Nanobody design against a DUF2007 domain-containing protein

Target, a DUF2007 domain-containing protein from Sphingomonadales: MPLVELSRYYDRFAADVARSRLEAEGIGAVLFDTEVWAGMGMLMPVRLMVLDEDADAARTLLETSA

Starting nanobody, numbered sequentially along the chain: QVQLQESGGGLVQAGGSLRLSCATSTHLSSIFIMAWFRQAPGKEREFVAVLVLKYGNTDYANSVKNRFTISRDNAKNTVYLQMNSLKPEDTAVYYCAASNRQYVSYYSSPYDNWGQGTQVTVSS

Here is the predicted structure of the unmutated complex.
């Protein structure tokens, strides 16, 4: 698959901030819900997904801004 | 504002195959996510398959993995659901849905645009 999981966030605002920061640096990013069987979607983490080829750059960017 | 129209539903025997189509009113490049959901009588609308159009990433409900395939034809502005090895429990109204949010959900509420649905009936 061209998208891989970079990290998980229980705070959906924090997840969207991370996604937006990656996009601002030209790294495509998408949020996914967790497993389909998870009945408590708002209480389950979201997955921050990026292209496999961008994963190292994305991880570095988010870690230096923490 | 994206209009979605499903087609290809019908009656099929268990073990058979069927291909659903979802024609869109816009070029697929203007859509971020296309998904299929289904709803059987008395049940909640449930996730079937998703395609992230920009990246080609797909995912499936466990109940349909290895039997169903989501795909696209950009020239026809159409997304497909190929359904193989059909079972009576696959009987439902199938809906296509679209979103321009960069958020793939396995729940129906985040999707902005829906087709009218197409009936699939699998006889035993």
């Amino acid at each position: 698959m061209p998208l891989v999981e970079l990290s998980r966030y229980y705070d959906r605002f924090a997840a969207d901030v991370a996604r937006s920061r990656l996009e601002a640096e030209g790294i495509g990013a998408v949020l996914f819900d967790t497993e389909v069987w998870a009945g408590m979607g708002m209480l389950m983490p979201v997955r921050l997904m990026v292209l496999d080829e961008d994963a190292d750059a994305a991880r570095t960017l988010l870690e230096t801004s923490a | 504002q994206v209009q979605l129209q499903e087609s290809g539903g019908g009656l099929v025997q268990a073990g058979g195959s069927l291909r659903l189509s979802c024609a869109t009113s816009t070029h697929l490049s203007s859509i971020f996510i296309m998904a299929w959901f289904r709803q059987a009588p008395g049940k909640e609308r449930e996730f079937v398959a998703v395609l992230v159009l920009k990246y080609g990433n797909t995912d499936y409900a466990n109940s349909v993995k290895n039997r169903f395939t989501i795909s696209r034809d950009n020239a026809k502005n159409t997304v497909y659901l190929q359904m193989n090895s059909l079972k009576p429990e696959d009987t439902a109204v199938y809906y296509c849905a679209a979103s321009n949010r960069q958020y793939v959900s396995y729940y129906s509420s985040p999707y902005d645009n829906w087709g009218q649905g197409t009936q699939v009936t699998v006889s035993s």

All structures and binding changes here are computed predictions, not experimental observations.

Step 1. How would p.Asn57Thr with p.Tyr103Ser change the interaction with the target? Result: The pair is predicted to weaken it, so the starting design remains the baseline. In CDR2, Asn57 rests against target Leu3. In CDR3, Tyr103 hydrogen-bonds to target Arg12 and Asp33 and packs against Leu31 and Asp33. Serine lacks that reach, but the variant has no reliable pose, and either edit could be responsible.

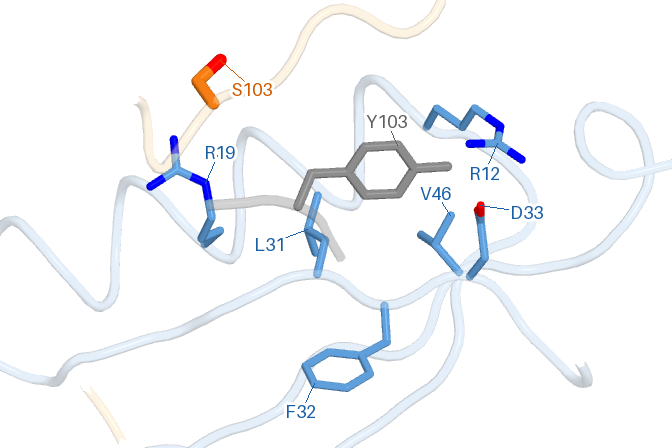
p.Tyr103Ser, laid onto the earlier pose near target Arg12, Leu31 and Asp33, with the old side chain gray, the new one orange and target residues blue. These views use one predicted model apiece and draw its polar contacts as dashes; the text goes by what most predictions agree on, which may be fewer bonds.

Step 2. Would you keep p.Asn57Thr on its own, or drop it? Result: Drop it; predicted binding suffers. The model again cannot place the binder with confidence. Threonine branches close to the backbone and lacks asparagine's amide, so it may fit poorly beside target Leu3.

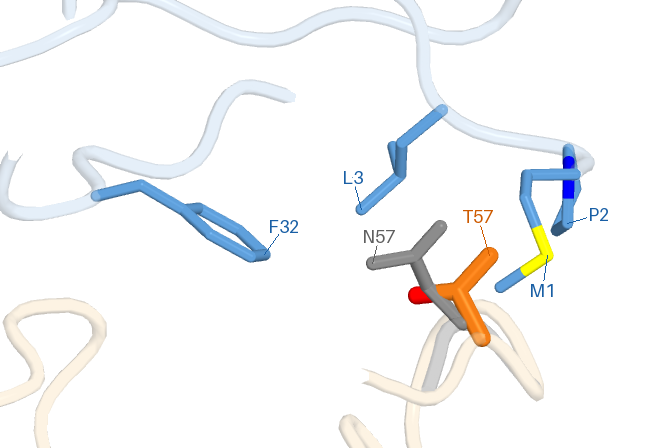
p.Asn57Thr, laid onto the earlier pose near target Pro2, Leu3 and Phe32.

Step 3. After p.Phe32Leu and p.Gly56Asp, does binding go down? Result: Yes, it is predicted to fall, and the baseline stands. The binder's Phe32, in CDR1, leans on target Val30, while Gly56 in CDR2 makes no lasting contact. Aspartate adds a charge and restricts the backbone where glycine allows a tight turn. That could disturb the loop, but there is no dependable pose to check, and the two edits cannot be separated.

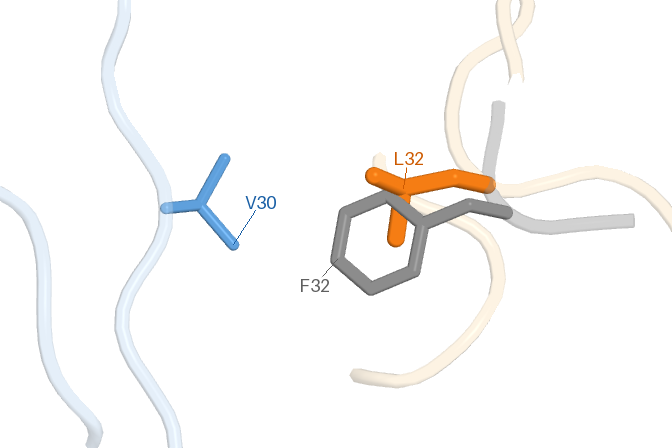
p.Phe32Leu in the binder, with target Val30.

Step 4. Do p.Phe32Ile and p.Ser105Arg do anything to binding? Result: Yes, they weaken it in the model, and neither is kept. Isoleucine replaces the binder's ring beside target Val30, and arginine replaces a small CDR3 residue that hydrogen-bonds to target Asp33. Arginine could in principle pair with that aspartate, but it may be too long for the site. The pose is uncertain, as is each edit's share of the loss.

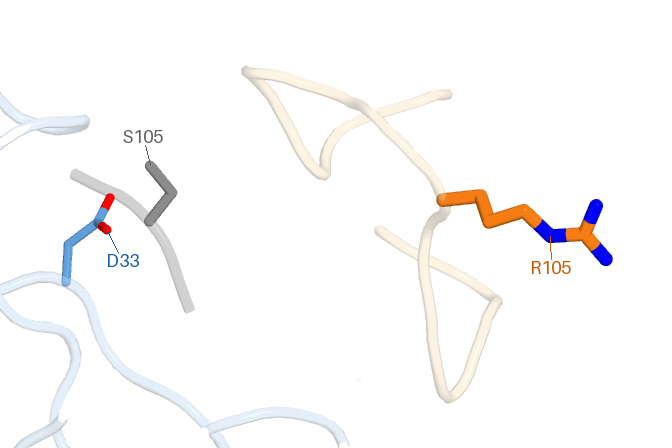
p.Ser105Arg, laid onto the earlier pose near target Asp33.

Step 5. Do p.Tyr107Ile and p.Pro110Tyr make the association less stable? Result: No, the modelled association becomes more stable, and this variant is the new baseline. Both positions lie in CDR3. Tyr107 packs against target Asp33 and Gly41, whereas Ile107 has no consistent contact, and neither proline nor tyrosine at 110 has one. The contacts therefore do not explain the gain. Removing proline might let the loop settle differently, but neither edit can be credited alone.

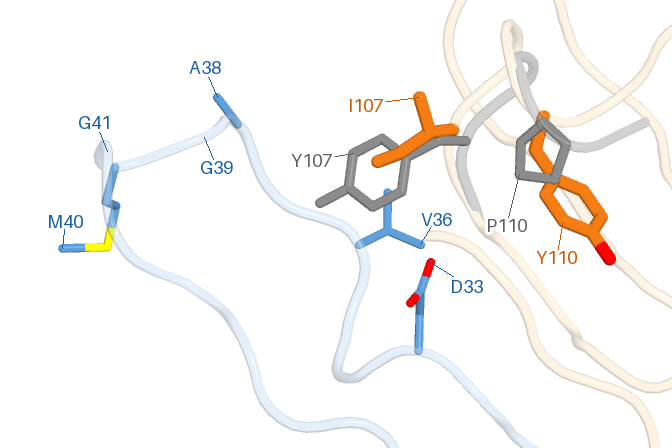
p.Tyr107Ile and p.Pro110Tyr, with target Asp33, Val36 and Gly41.

Step 6. Does p.Gln102Trp affect how the binder holds the target? Result: It seems to: predicted binding weakens, and glutamine stays. Gln102 in CDR3 hydrogen-bonds to Arg19 and Glu23 on a target helix. Tryptophan keeps the backbone hydrogen bond to target Leu31 and packs against Arg19 and Val30, but loses both bonds to the helix. A large ring is probably a poor trade for an amide beside these charged residues.

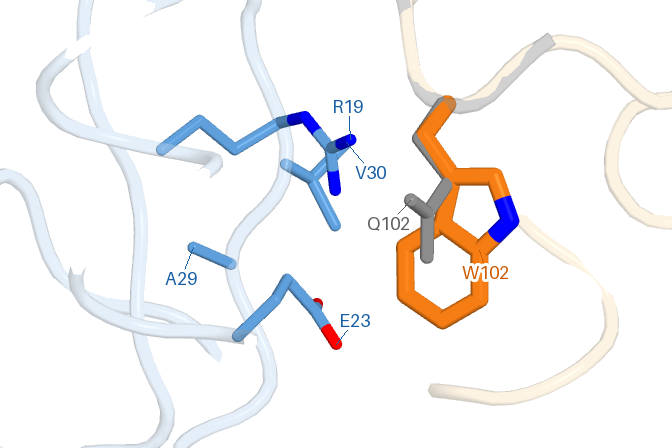
p.Gln102Trp, with target Arg19, Glu23 and Val30.

Step 7. How would p.Val104Thr with p.Tyr106Leu change the interaction? Result: They are predicted to weaken it greatly, and both are discarded. Val104 in CDR3 pairs its backbone with target Leu31 and Asp33, like a neighbouring strand, and its side chain touches target Phe32. Tyr106 lies along target Asp33, Thr34 and Glu35 and hydrogen-bonds to Arg47. Threonine puts a hydroxyl into a hydrophobic contact, which may be costly, but no credible pose emerges and leucine could also contribute.

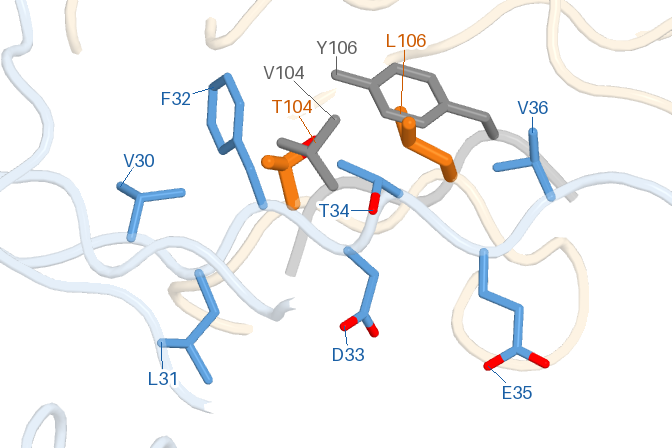
p.Val104Thr and p.Tyr106Leu, with target Leu31, Phe32, Asp33, Thr34 and Glu35.

Step 8. Would you keep or drop the variant carrying p.Tyr103Ile and p.Tyr106Asp? Result: Drop it; predicted binding suffers badly. In the baseline, Tyr103 packs against target Arg12, Leu31, Asp33 and Val46 as well as making its hydrogen bonds. Isoleucine cannot supply the same flat surface, and aspartate at 106 would bring negative charge toward target Asp33 and Glu35. Either might explain why the binder no longer finds a clear position.

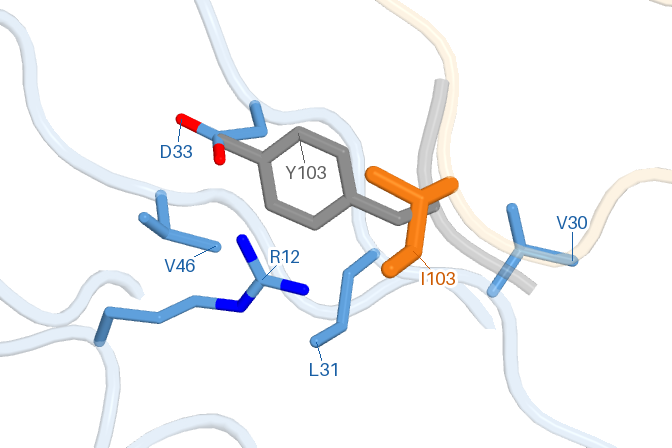
p.Tyr103Ile, with target Arg12, Leu31, Asp33 and Val46.

Step 9. After p.Tyr103Phe, does binding go down? Result: No, it is predicted to stay about level, and the baseline keeps tyrosine. Phenylalanine gives up the hydrogen bonds to target Arg12 and Asp33 but retains the packing against Arg12, Leu31, Asp33 and Val46. This suggests that the ring does most of the work and the hydroxyl adds little.

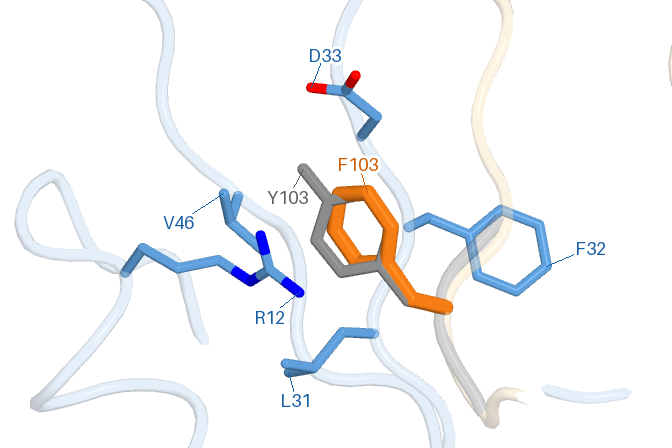
p.Tyr103Phe, with target Arg12, Leu31, Asp33 and Val46.

Step 10. Does p.Tyr103Asn do anything to binding? Result: Yes, it weakens computed binding and is not adopted. Asparagine can form hydrogen bonds, but it is short and offers little surface to target Leu31 and Val46, and the pose becomes unreliable. Together with the phenylalanine result, this implies that polarity cannot stand in for the ring.

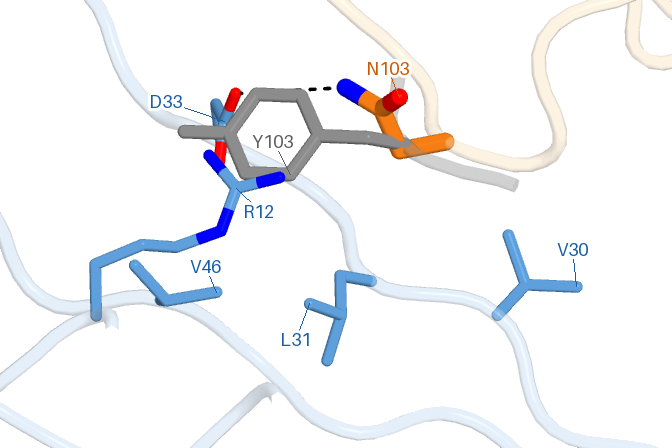
p.Tyr103Asn, with target Arg12, Leu31, Asp33 and Val46.

Step 11. Does p.Tyr55Thr make the association less stable? Result: Yes, it is predicted to become much less stable, so the baseline is unchanged. Tyr55 in CDR2 covers a hydrophobic patch formed by target Leu3, Val30 and Leu51. Threonine is probably too small to span it, and the model settles on no convincing arrangement.

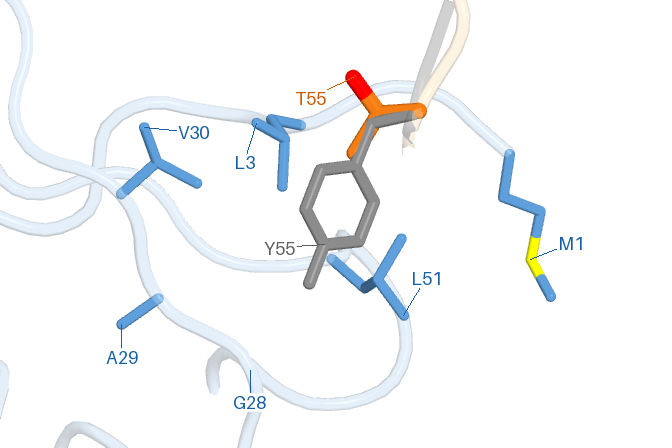
p.Tyr55Thr, laid onto the earlier pose near target Leu3, Val30 and Leu51.

Step 12. Does p.Tyr55Val affect how the binder holds the target? Result: It seems to: predicted binding weakens sharply, and tyrosine stays. Valine resembles threonine in shape but is wholly nonpolar, yet it also leaves the pose unresolved. Hydrophobicity alone appears insufficient for the patch at target Leu3, Val30 and Leu51; reach and breadth probably matter too.

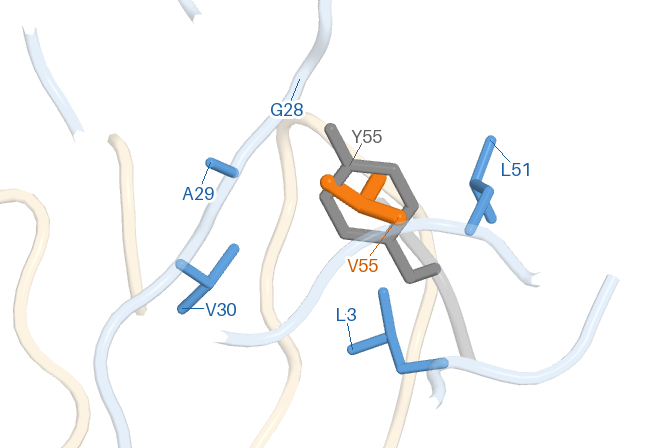
p.Tyr55Val, with target Leu3, Val30 and Leu51.

Step 13. How would p.Tyr55Leu with p.Ser105Tyr change the interaction? Result: They are expected to weaken it greatly, and neither carries forward. Leucine reaches farther than valine but still lacks a ring to lay across the target's hydrophobic patch. Tyrosine at 105 adds bulk where serine bonds to target Asp33. With two edits and no trustworthy pose, the loss cannot be pinned on either.

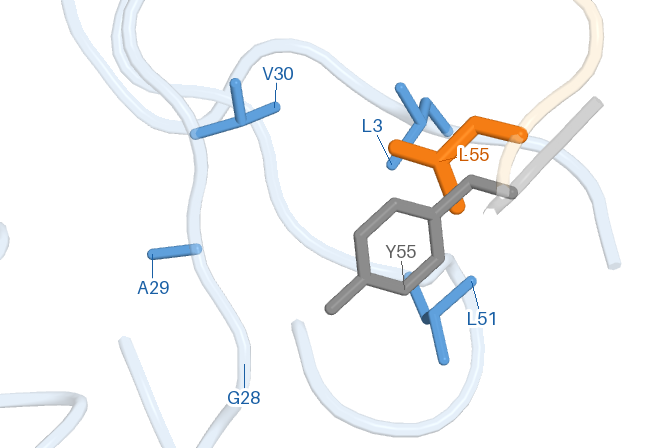
p.Tyr55Leu, with target Leu3, Val30 and Leu51.

Step 14. Would you keep p.Tyr106Ile or drop it? Result: Keep it; predicted binding improves greatly, and it becomes the baseline. Of tyrosine's contacts with target Asp33, Thr34, Glu35 and Arg47, isoleucine retains only the packing on Thr34. Other binder residues gain, however: Asn57 meets target Phe32, Asp59 hydrogen-bonds to target Thr34, and Val104 packs against that same threonine. The more compact side chain may let CDR2 and CDR3 sit closer to the target.

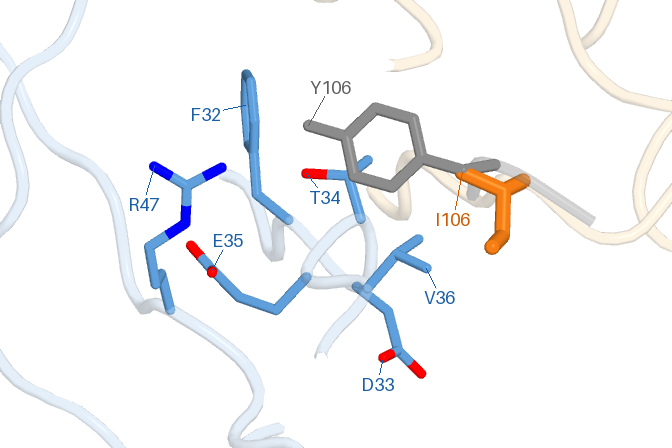
p.Tyr106Ile, with target Asp33, Thr34, Glu35 and Arg47.

Step 15. After p.Tyr55Gly and p.Val104Leu, does binding go down? Result: Yes, it falls steeply in the prediction, and the baseline holds. Glycine removes the whole side chain covering target Leu3, Val30 and Leu51. Leucine changes the shape of a residue that now fits against target Phe32 and Thr34. The loss resembles those from other replacements of Tyr55, so this poorly defined complex says little about leucine at 104.

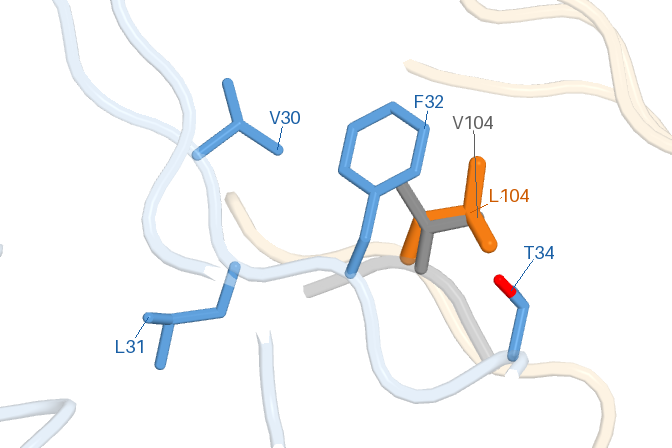
p.Val104Leu, laid onto the earlier pose near target Leu31, Phe32 and Thr34.

Step 16. Do p.Asn57Trp and p.Tyr103Ser do anything to binding? Result: Yes, they weaken predicted binding severely and are set aside. Asn57 now nestles against target Pro2, Leu3 and Phe32 and hydrogen-bonds to the backbone of Leu3, a site that tryptophan may overfill. Serine removes the ring that packs on target Leu31 and Asp33, along with the hydroxyl that bonds to Asp33. Both are plausible causes, and no firm pose is available to distinguish them.

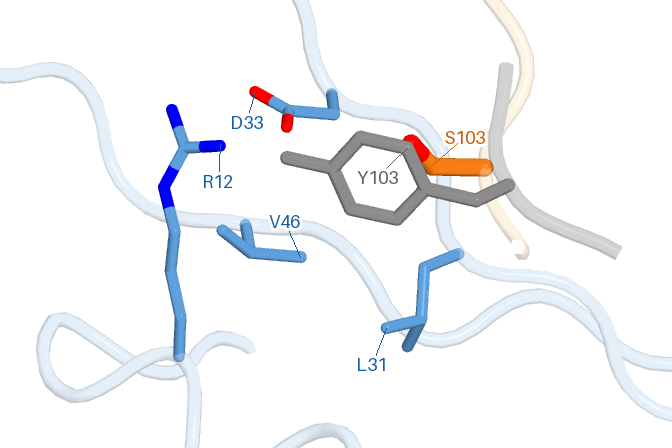
p.Tyr103Ser, with target Arg12, Leu31, Asp33 and Val46.

Step 17. Does p.Ile106Phe make the association less stable? Result: Yes, the modelled association becomes less stable, so isoleucine stays. Phenylalanine touches more of the target, packing along Asp33, Thr34 and Glu35 and making a backbone hydrogen bond to Asp33, where isoleucine meets only Thr34. These contacts do not account for the loss. Since tyrosine also fares worse than isoleucine, a ring here may hinder the fit of the surrounding loops.

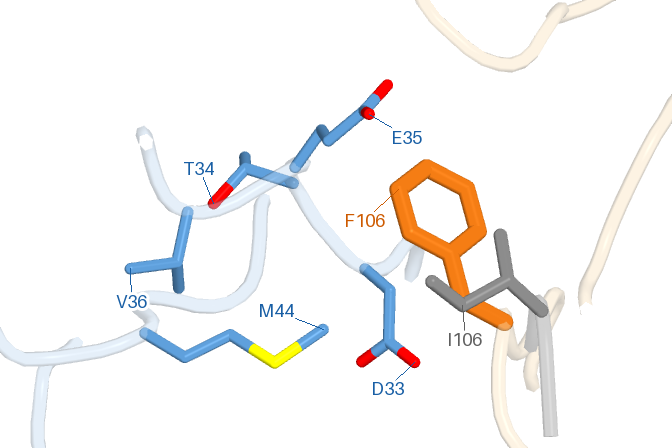
p.Ile106Phe, with target Asp33, Thr34 and Glu35.

Step 18. Do p.Phe32Leu and p.Ile107Tyr affect how the binder holds the target? Result: They seem to: predicted binding improves, and both join the baseline. The binder's Leu32 loses the contact with target Val30, while the restored Tyr107 packs against target Arg12 and Asp33, where isoleucine had no stable partner. Ser105 and the backbone of Ile106 gain hydrogen bonds to target Asp33, and Asp59 gains packing on target Thr34. Meanwhile, Tyr55 leaves target Val30 and Val104 leaves target Thr34. A closer grip around Asp33 may outweigh these losses, though neither edit is tested alone.

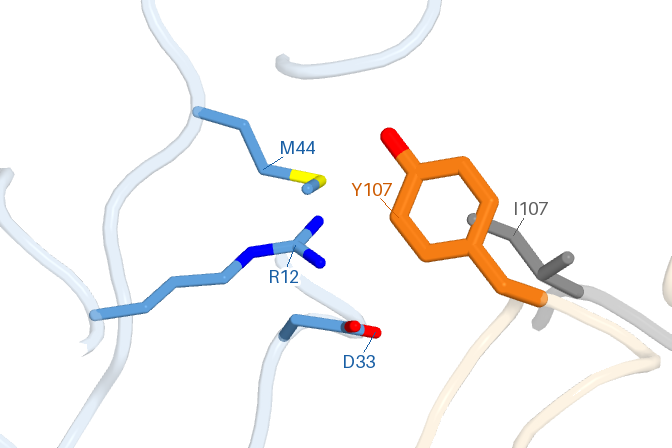
p.Ile107Tyr, with target Arg12, Asp33 and Met44.

The best design overall comes from step 18. It differs from the start by p.Phe32Leu, p.Tyr106Ile and p.Pro110Tyr, has a confidently modelled interface, and is predicted to bind far better.

Final nanobody: QVQLQESGGGLVQAGGSLRLSCATSTHLSSILIMAWFRQAPGKEREFVAVLVLKYGNTDYANSVKNRFTISRDNAKNTVYLQMNSLKPEDTAVYYCAASNRQYVSIYSSYYDNWGQGTQVTVSS

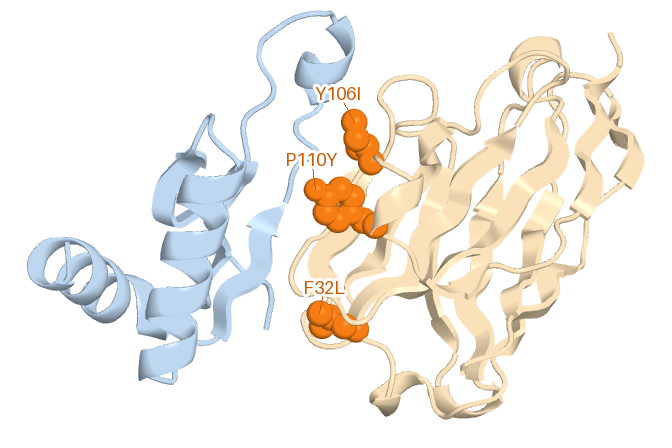
The whole final complex, with the target pale blue, the binder pale orange and the side chains that differ from the start as orange spheres.

For this target, the predictions favor a CDR3 that pairs its backbone with target Leu31 and Asp33 through binder positions 102 and 104. Glutamine is preferred to tryptophan at 102, although it ends up packing on target Arg19 without its earlier bonds to the helix. Position 103 favors an aromatic ring, with tyrosine and phenylalanine about equal. Val104 against target Phe32 and Ser105 bonded to target Asp33 are sensible to retain, though their replacements appear only in paired edits. Isoleucine at 106, against target Thr34 and Met44, gives the clearest single gain. Tyr107 and Tyr110 both meet target Arg12 in the final model, but their separate contributions are unknown.

In CDR2, the predictions favor tyrosine at 55 over target Leu3 and Leu51, and asparagine at 57 beside the target's N terminus. Val52 packs on target Phe32, and Asp59 supplies a hydrogen bond to target Thr34 and a salt bridge to Arg47, though neither position is varied. The binder's position 32 can do without its ring in the final design. The models argue against small side chains at 55, asparagine at 103, threonine at 57, tryptophan at 102 and aromatic rings at 106, and they suggest caution with bulky residues at 57 and 105.